# Tuning a nanobody against barstar

The target is barstar (barnase inhibitor) from Gimesia, possibly just one domain of the protein: MNQLIVSVDPSRMENPDLDMRYDLFDFLDELFPDMLQDGGYDYAGTQPLLLIFIEISKESPRLQLDSLLEAIQSYQRFGADFKNAIQVFIDSVDSDPVNSYPDS

The starting binder is a 120-residue nanobody: EVQLVESGGGLVQPGGSLRLSCAASGFTSRRYVMAWFRQAPGKEREFVAESILASLSNYGASVVGRFTMSRDDSKNTVYLQMNSLRAEDTAVYYCAAAKFSTPPGIFDYWGQGTLVTVSS

Computed backbone of the complex, before any changes:
């Protein structure tokens, strides 16, 4: 099963609102009903970073990476701070996570 | 049972390079932070680098730009490439691991360390 990992660095936000742990999935679930599952969240590292996990059904071929990345970028609850504080990775069982946002 | 085994330490001249390895066993490393710490004689243990995901790493201020951490989850191994070495880099280097669920700044598993000496 593939998943997205959204890494949030709160130190890059002026007033980080960590309700995004819950709100981001809810936002995406409305846009892509029955295609995603809430993978939860963790804190990781020494700073730390917030990791948000969005699980993707292997049986949803119409769900494309570009559509998910556009939706995440359109998420406006936290404005420009959110876009500047995140990295998005595609995590597959067969490979290391691939950084897919920001564009390299 | 998690085990971490460091290797690659040794004597090197200032300005030289050295590559450390840490072989991990007893877990899959997809949801583990892997890290390097170091301790010089008479000093507190210092954070050197961490890898949260294969392409997501952070570095201590004293080593940023000189050290590069990399991670090969297929081999359960992390590496620390140390370039432009200085005398103050002399220390025992420890590999450490923490589950994502472990409180920030705490590491559950530690290796025995490998000595790096930078001396002319």
């Amino acid at each position: 099963m593939n998943q997205l990992i959204v890494s949030v660095d709160p130190s890059r936000m002026e007033n980080p609102d960590l309700d995004m742990r819950y709100d981001l999935f809810d936002f995406l679930d409305e846009l892509f009903p029955d295609m995603l599952q809430d993978g939860g969240y963790d804190y990781a590292g020494t700073q730390p970073l917030l990791l948000i996990f969005i699980e993707i059904s292997k049986e949803s071929p119409r769900l494309q990476l570009d559509s998910l990345l556009e939706a995440i970028q359109s998420y406006q609850r936290f404005g420009a701070d959110f876009k500047n504080a995140i990295q998005v990775f595609i995590d597959s069982v067969d490979s290391d996570p691939v950084n897919s946002y920001p564009d390299s | 049972e998690v085990q971490l085994v460091e290797s690659g330490g040794g004597l090197v001249q200032p300005g030289g390079s050295l590559r450390l390895s840490c072989a991990a066993s007893g877990f899959t490393s997809r949801r583990y932070v892997m890290a390097w710490f170091r301790q010089a004689p008479g000093k507190e243990r210092e954070f050197v680098a961490e890898s949260i995901l294969a392409s997501l790493s952070n570095y201590g201020a004293s080593v940023v730009g000189r050290f590069t951490m990399s991670r090969d989850d297929s081999k359960n191994t992390v590496y620390l490439q140390m370039n432009s070495l200085r005398a103050e880099d002399t220390a025992v280097y420890y590999c450490a691991a923490a589950k994502f669920s472990t409180p920030p700044g705490i590491f559950d598993y530690w290796g025995q360390g490998t000595l790096v000496t930078v001396s002319s």

The site is mostly β-strand. It includes the target's hydrophobic Ile5, Leu49, Leu51, Phe53 and Phe89, the stretch from Tyr41 through a loop at Gly45 to Pro48, and another loop at Asp96 and Pro97. Numbering is sequential along each chain, with no antibody scheme.

All structures and binding changes here are a computer model's predictions, not measurements. Each candidate mutates the nanobody and is compared with the parent sequence, the best design up to that point.

## The binding loops over the target's strands

What happens when Arg31 to Asn, Ile52 to Glu and Ser55 to Asn come together? Ile52 rests on the target's Ala44, Gly45 and Leu49, while the other two only graze the target.

Prediction: a large loss, with no reliable bound structure. Placing a charge against nonpolar groups may be costly, but the three effects cannot be separated.

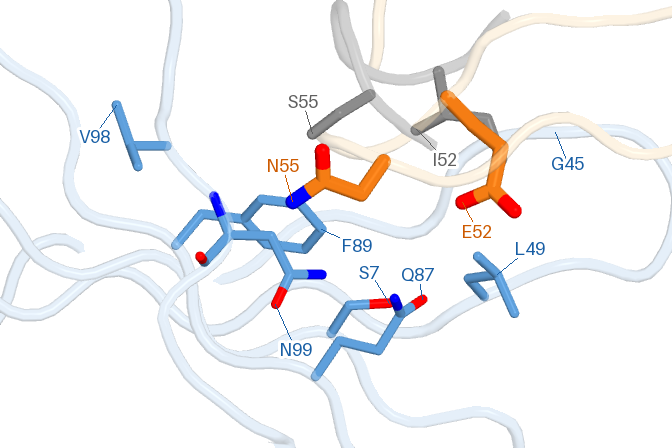
Ile52 to Glu and Ser55 to Asn overlaid on the parent's pose near target Gly45, Leu49 and Phe89, with old side chains gray, new ones orange and target residues blue. Dashes in these pictures mark polar contacts in a single prediction; the description keeps to bonds found in a majority of the models.

How does Pro104 to Val fare? This CDR3 proline sits against the target's Pro48.

Prediction: it ranks worse, and its placement is uncertain. Valine is also nonpolar, so the missing ingredient is probably proline's ring, which restrains the backbone.

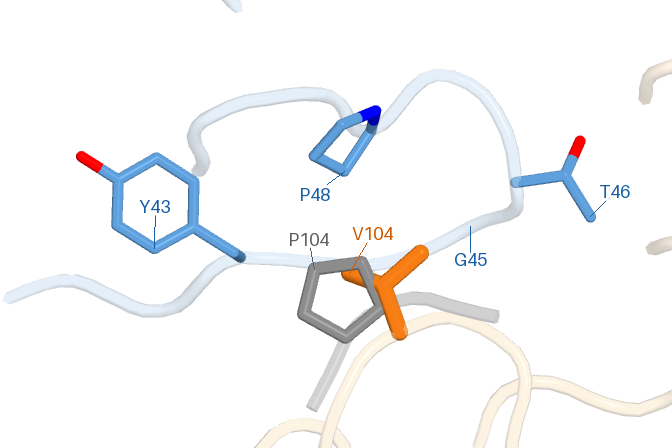
Pro104 to Val near target Tyr43, Thr46 and Pro48.

What about Ser55 to Asp, Phe100 to Pro and Gly105 to Lys? Phe100 covers the target's Asp42, Ala44, Leu51 and Phe53, while Ser55 and Gly105 make only glancing contact.

Prediction: the candidate ranks far worse and has no dependable pose. Losing a broad aromatic contact is a plausible cause, though the other mutations may contribute.

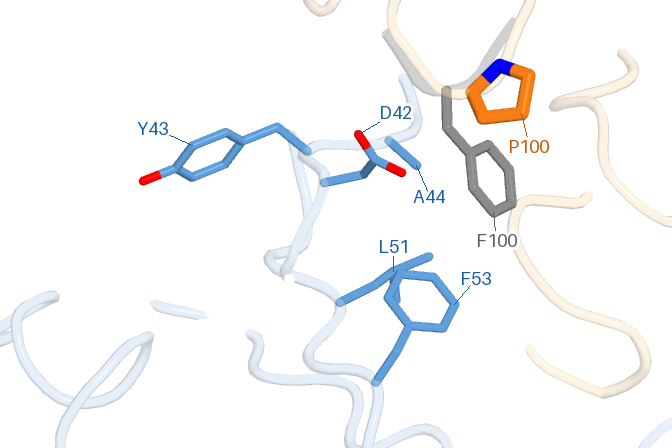
Phe100 to Pro overlaid on the parent's pose near target Asp42, Ala44, Leu51 and Phe53.

What does Glu50 to Leu do? Glu50, in CDR2, lies against the target's Gly45 and Thr46, hydrogen bonding to both the backbone and side chain of that threonine.

Prediction: a large loss, with no convincing complex. Leucine's side chain cannot form hydrogen bonds, which suggests that this target loop needs a polar partner.

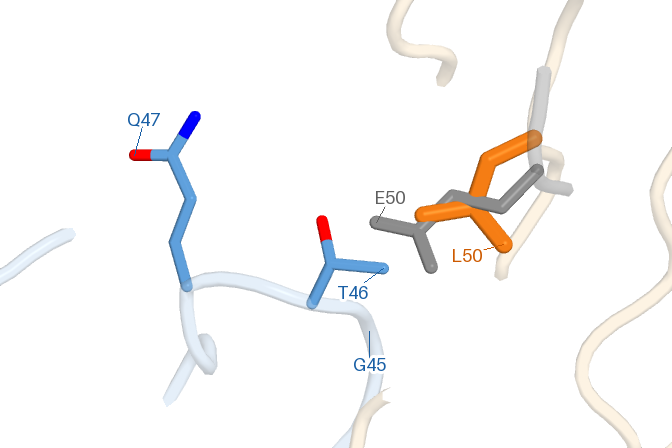
Glu50 to Leu beside target Gly45, Thr46 and Gln47.

Where do Leu53 to Ala, Pro104 to Val and Phe107 to Asn lead? The old residues contact the target's Ile5 and Phe89, its Pro48, and its Thr46, respectively.

Prediction: this one ranks far worse, without a trustworthy pose. The drop exceeds that of Val104 alone, so shrinking the other two hydrophobic side chains likely adds to the cost.

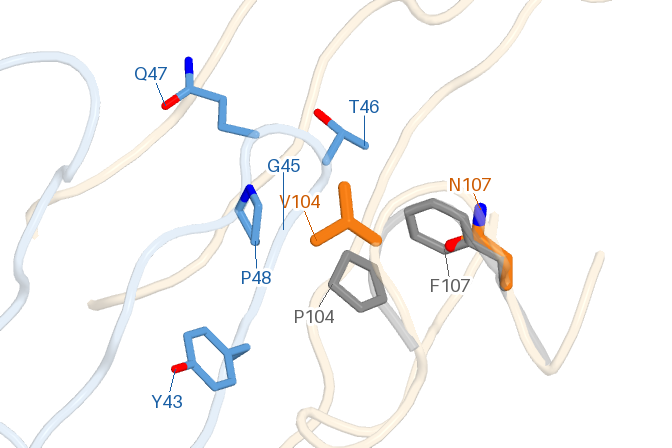
Pro104 to Val and Phe107 to Asn overlaid on the parent's pose near target Thr46 and Pro48.

How does Ser55 to Thr compare? The serine just brushes the target's Phe89, Pro97 and Asn99.

Prediction: a loss, and the binding position becomes unclear. Threonine keeps the hydroxyl but adds a methyl group, so this part of CDR2 may have little spare room.

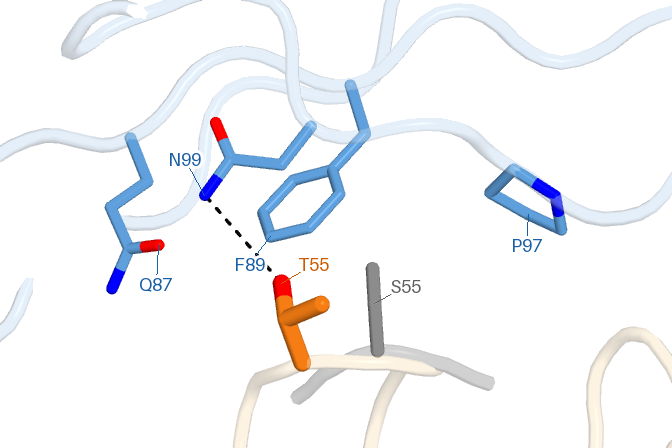
Ser55 to Thr near target Phe89, Pro97 and Asn99.

## CDR2 position 53 and the CDR3 loop

What follows from Leu53 to Phe, Phe100 to Tyr and Thr102 to Arg? Leu53 meets the target's Ile5 and Phe89, Phe100 spans the patch around target Leu51, and Thr102 has no stable contact.

Prediction: a gain, and all three mutations enter the parent sequence. The binder's new Phe53 keeps the old contacts and also reaches target Pro97. Tyr100 loses touch with the target's own Phe53, and Arg102 has no steady partner.

Elsewhere, Ser55 settles against target Phe89 and hydrogen bonds to the backbone of target Pro97. Ser101 forms a backbone-to-backbone hydrogen bond with target Tyr43, while Ile52 leaves target Gly45 and Leu49. Fuller packing and the added bonds may explain the gain, but no single mutation can be credited.

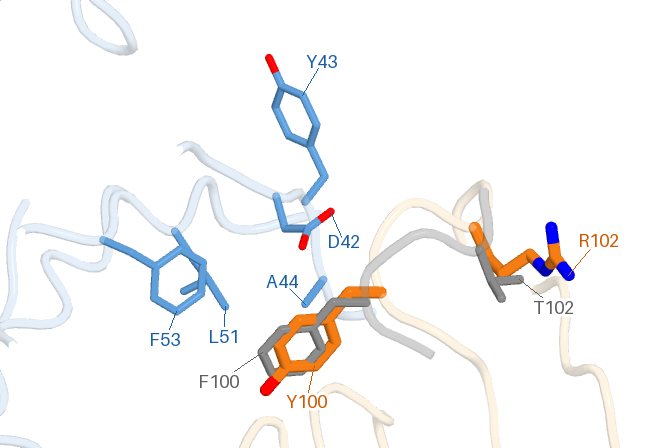
Phe100 to Tyr and Thr102 to Arg near target Asp42, Tyr43, Ala44 and Leu51.

How does the binder's Phe53 to Tyr turn out? The ring currently nestles against the target's Ile5, Phe89 and Pro97.

Prediction: it ranks far worse, with no reliable pose. The added hydroxyl probably finds neither space nor a partner among these nonpolar side chains.

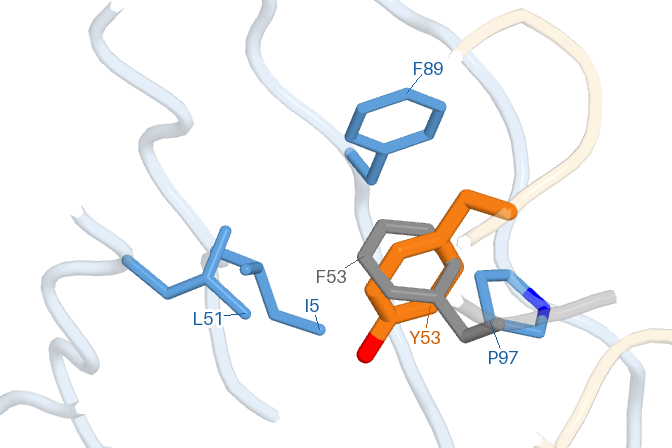
Binder Phe53 to Tyr near target Ile5, Leu51, Phe89 and Pro97.

And Phe53 to Trp, replacing the same binder ring on the same three target residues?

Prediction: a large loss, again without a credible complex. Together with tyrosine, this suggests that phenylalanine is near the size limit here.

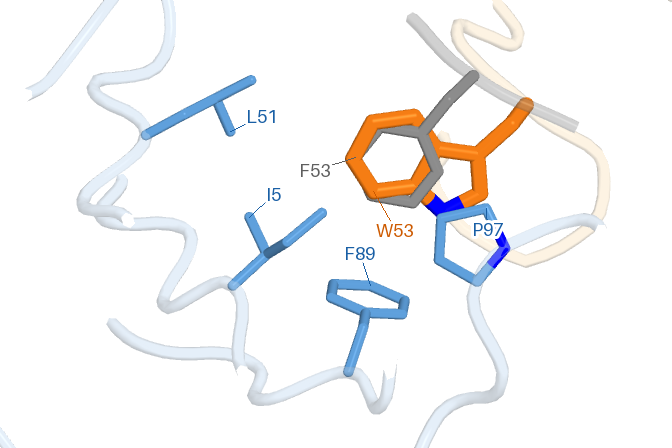
Binder Phe53 to Trp near target Ile5, Leu51, Phe89 and Pro97.

What is the effect of Pro103 to Glu? This CDR3 proline makes no lasting contact with the target.

Prediction: the candidate ranks better and becomes the parent sequence. Glu103 has no steady contact either, but its neighbors change. Tyr100 now reaches target Phe53, and Arg102 lies against target Tyr41 and hydrogen bonds to its backbone, while Pro104 gives up a contact with target Thr46. Removing this proline may free the loop to fit more closely.

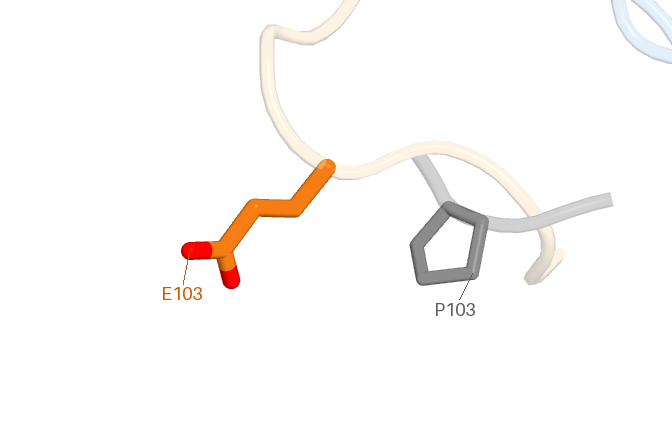
Pro103 to Glu, with the old binder overlaid on the new pose and no target residue close enough to draw.

What comes of Tyr100 to Gly, Ser101 to Gly and Arg102 to Ala? Tyr100 covers the target's Asp42, Ala44, Leu51 and Phe53, and Ser101 bonds to the backbone of target Tyr43. Arg102 holds target Tyr41 and forms a salt bridge with target Asp42.

Prediction: a large loss, with no well-defined pose. Two big contacting side chains vanish, and paired glycines probably loosen the loop, although each mutation's share is unknown.

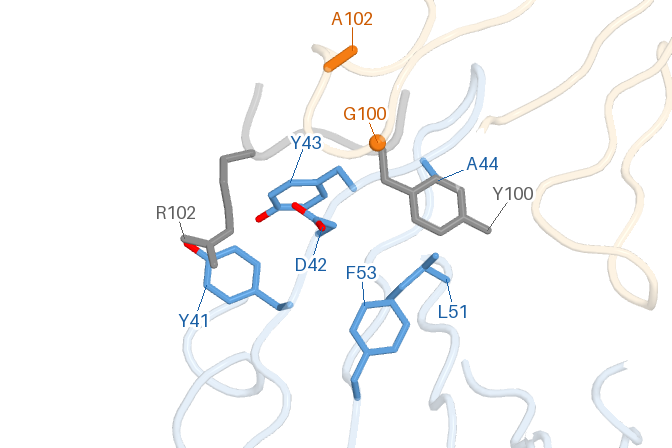
Tyr100 to Gly and Arg102 to Ala overlaid on the parent's pose near target Tyr41, Asp42 and Leu51.

What does reversing a charge with Lys99 to Glu do? The lysine, early in CDR3, has no steady target partner.

Prediction: a gain, so Glu99 joins the parent sequence. It makes no steady contact either, and the binder's Arg30 loses its salt bridge with target Asp91. The contacts do not explain this improvement.

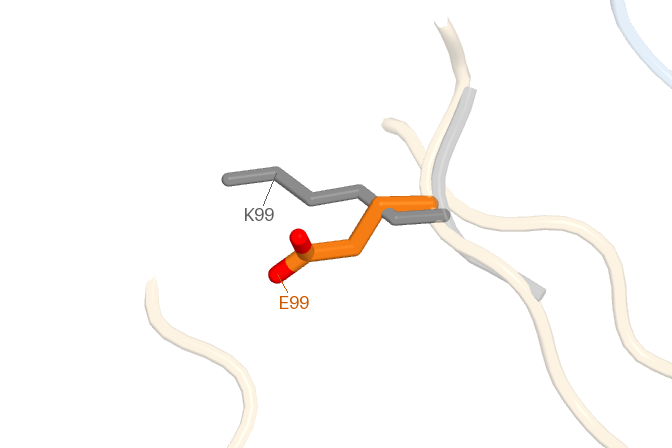
Lys99 to Glu, with no target residue close enough to draw.

## Around the rim and the target's loops

Does Ser57 to Thr make a difference? This CDR2 serine has no persistent contact with the target.

Prediction: the ranking holds about level, and the parent sequence stays. Thr57 is also out of steady contact, so its extra methyl likely has little to affect.

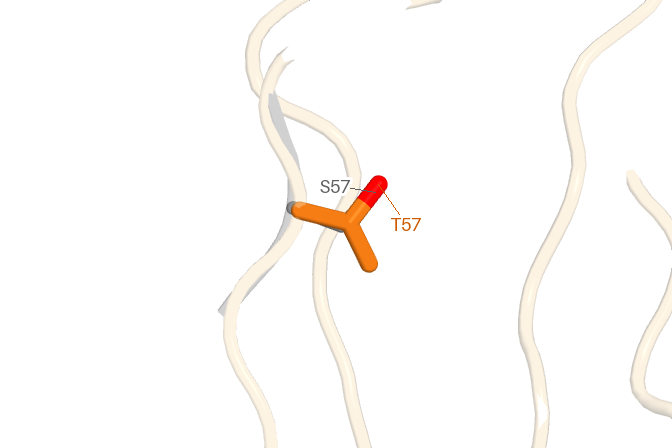
Ser57 to Thr, with no target residue within drawing range.

How do Val33 to Arg, Ser101 to Asp and Pro104 to Leu fare together? Val33 sits on the target's Ala44 and Gly45, Ser101 bonds to the backbone of target Tyr43, and Pro104 touches target Tyr43 and Pro48.

Prediction: they rank far worse, leaving no dependable pose. Arginine may crowd a close fit, aspartate may repel target Asp42, and proline's restraint is gone. Any of these could contribute.

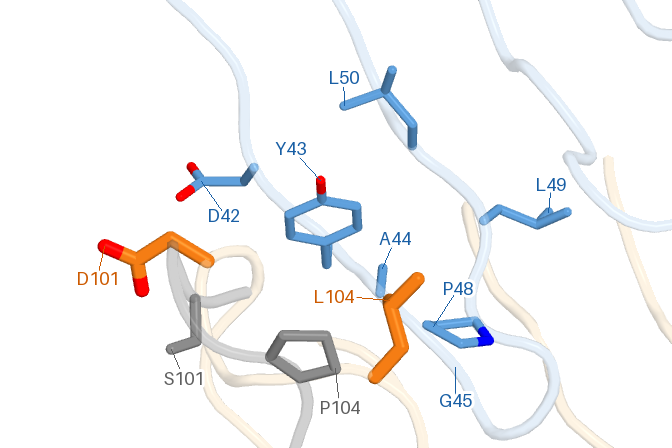
Pro104 to Leu and Ser101 to Asp overlaid on the parent's pose near target Asp42, Tyr43 and Pro48.

What about Ser55 to Asp by itself? In this parent sequence, the serine hydrogen bonds to the backbone of target Pro97.

Prediction: a loss. The bond disappears, and Asp55 only skims the target's Phe89, Pro97 and Val98. As with threonine, a larger side chain seems to fit poorly, and aspartate's side chain also lacks a donor for a backbone carbonyl.

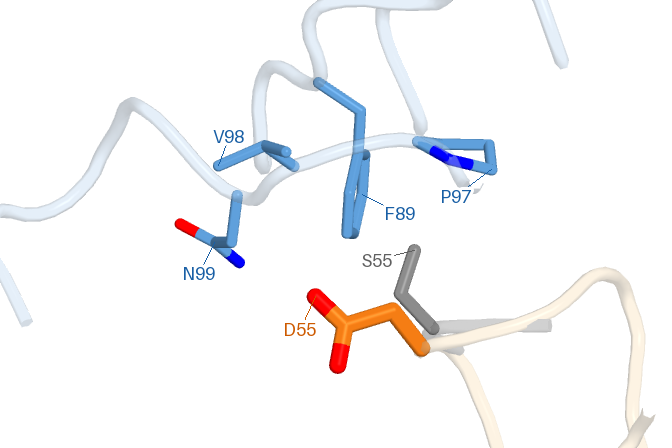
Ser55 to Asp near target Phe89, Pro97 and Val98.

How does Asp108 to Ala rank? This aspartate, late in CDR3, has no stable target contact.

Prediction: essentially no change, so it is not carried forward. Ala108 has no stable contact either, suggesting that this charge matters little to the interface.

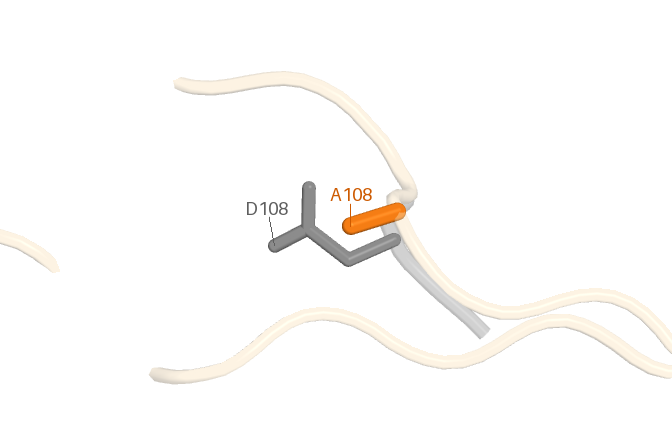
Asp108 to Ala, with no target residue near enough to show.

What does Asn58 to Arg do? The asparagine lightly touches the target's Gln47 and Leu49.

Prediction: it ranks about the same, and the parent sequence keeps Asn58. Arg58 does form a salt bridge with target Asp9 and lean on target Leu49. The cost of shedding water and fixing a flexible side chain may cancel the benefit.

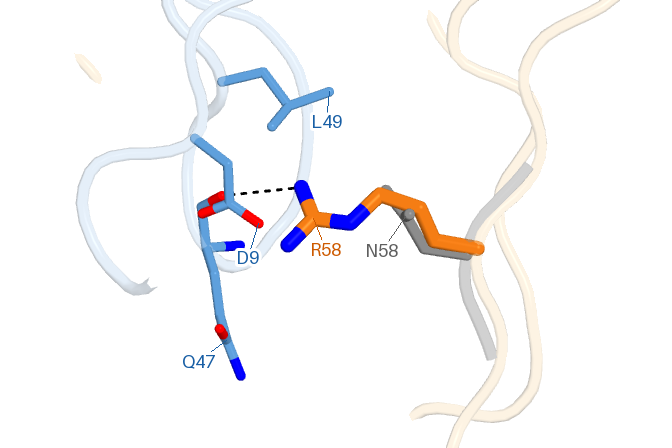
Asn58 to Arg near target Asp9, Gln47 and Leu49.

## The hydrophobic face of the strands

What happens with Arg31 to Met? In the current parent sequence, this CDR1 arginine lies against the target's Phe53.

Prediction: a large loss. Met31 makes no steady contact, and the binder's Ile52 slips off target Leu51. Arginine's flat, charged tip may suit the aromatic ring and the acidic surroundings in a way that a neutral side chain cannot.

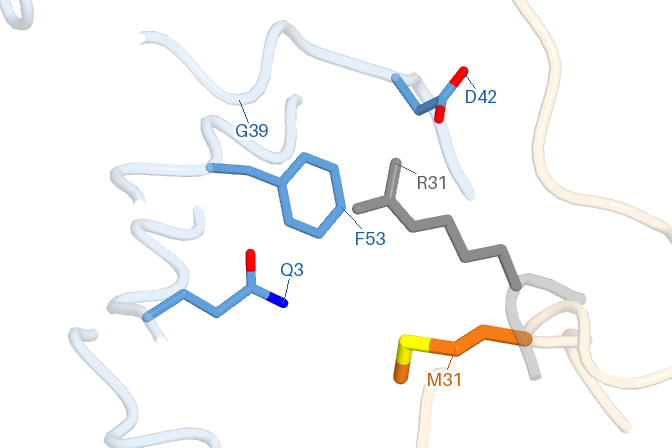
Arg31 to Met near target Gln3, Asp42 and Phe53.

Where do the binder mutations Phe53 to His, Tyr100 to Trp and Phe107 to Val land? The old rings contact the target's Ile5, Phe89 and Pro97, its patch around Leu51, and its Thr46, respectively.

Prediction: the candidate ranks worse. His53 loses target Ile5 and Val107 loses target Thr46, while Trp100 keeps all of tyrosine's partners. Arg30 regains its salt bridge with target Asp91 and bonds to the backbones of target Ser92 and Ser95. Lost nonpolar packing probably outweighs these additions, though no mutation is isolated.

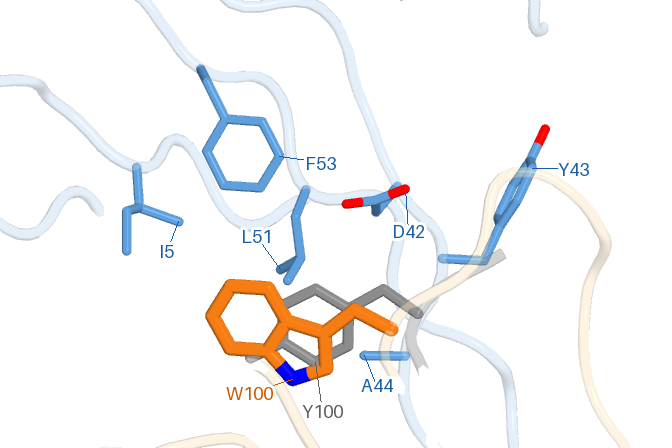
Tyr100 to Trp near target Asp42, Ala44, Leu51 and Phe53.

## The whole interface

The best design carries Leu53 to Phe, Lys99 to Glu, Phe100 to Tyr, Thr102 to Arg and Pro103 to Glu. It ranks far better than the start, and its interface is predicted with confidence.

Its sequence is: EVQLVESGGGLVQPGGSLRLSCAASGFTSRRYVMAWFRQAPGKEREFVAESIFASLSNYGASVVGRFTMSRDDSKNTVYLQMNSLRAEDTAVYYCAAAEYSREPGIFDYWGQGTLVTVSS

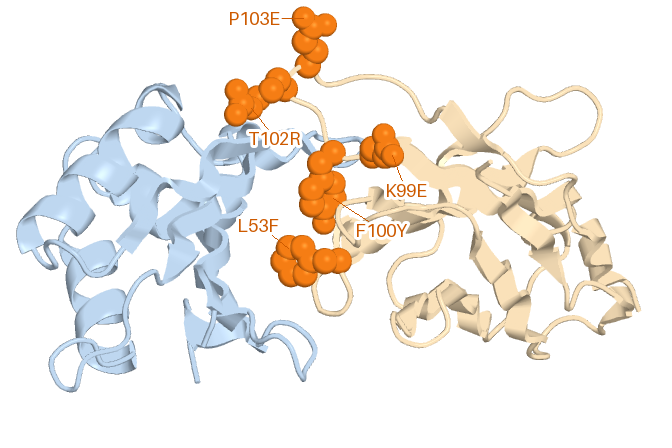
The final complex, with the target pale blue, the binder pale orange and side chains that differ from the start as orange spheres.

## What this target wants

The predictions favor closely fitted hydrophobic contacts on the strands. At binder position 53, that means phenylalanine against target Ile5, Phe89 and Pro97. Position 100 carries an aromatic ring over target Ala44 and Leu51, and Arg31 lies against target Phe53. Val33, Ile52 and Phe107 add nonpolar packing, though they are only tested in combinations.

The favored polar contacts often reach the target's backbone: Glu50 to target Thr46, a small Ser55 to target Pro97, Ser101 to target Tyr43, and Arg102 to target Tyr41, with a salt bridge to target Asp42. Within CDR3, the predictions prefer proline at 104 and glutamate at 99 and 103, although neither glutamate has a steady target contact.

They disfavor tyrosine or tryptophan at binder position 53, leucine at 50, methionine at 31, enlarging Ser55, and stripping the side chains from positions 100 to 102 together. The mutations tried at 57, 58 and 108 change little, even when one adds a salt bridge.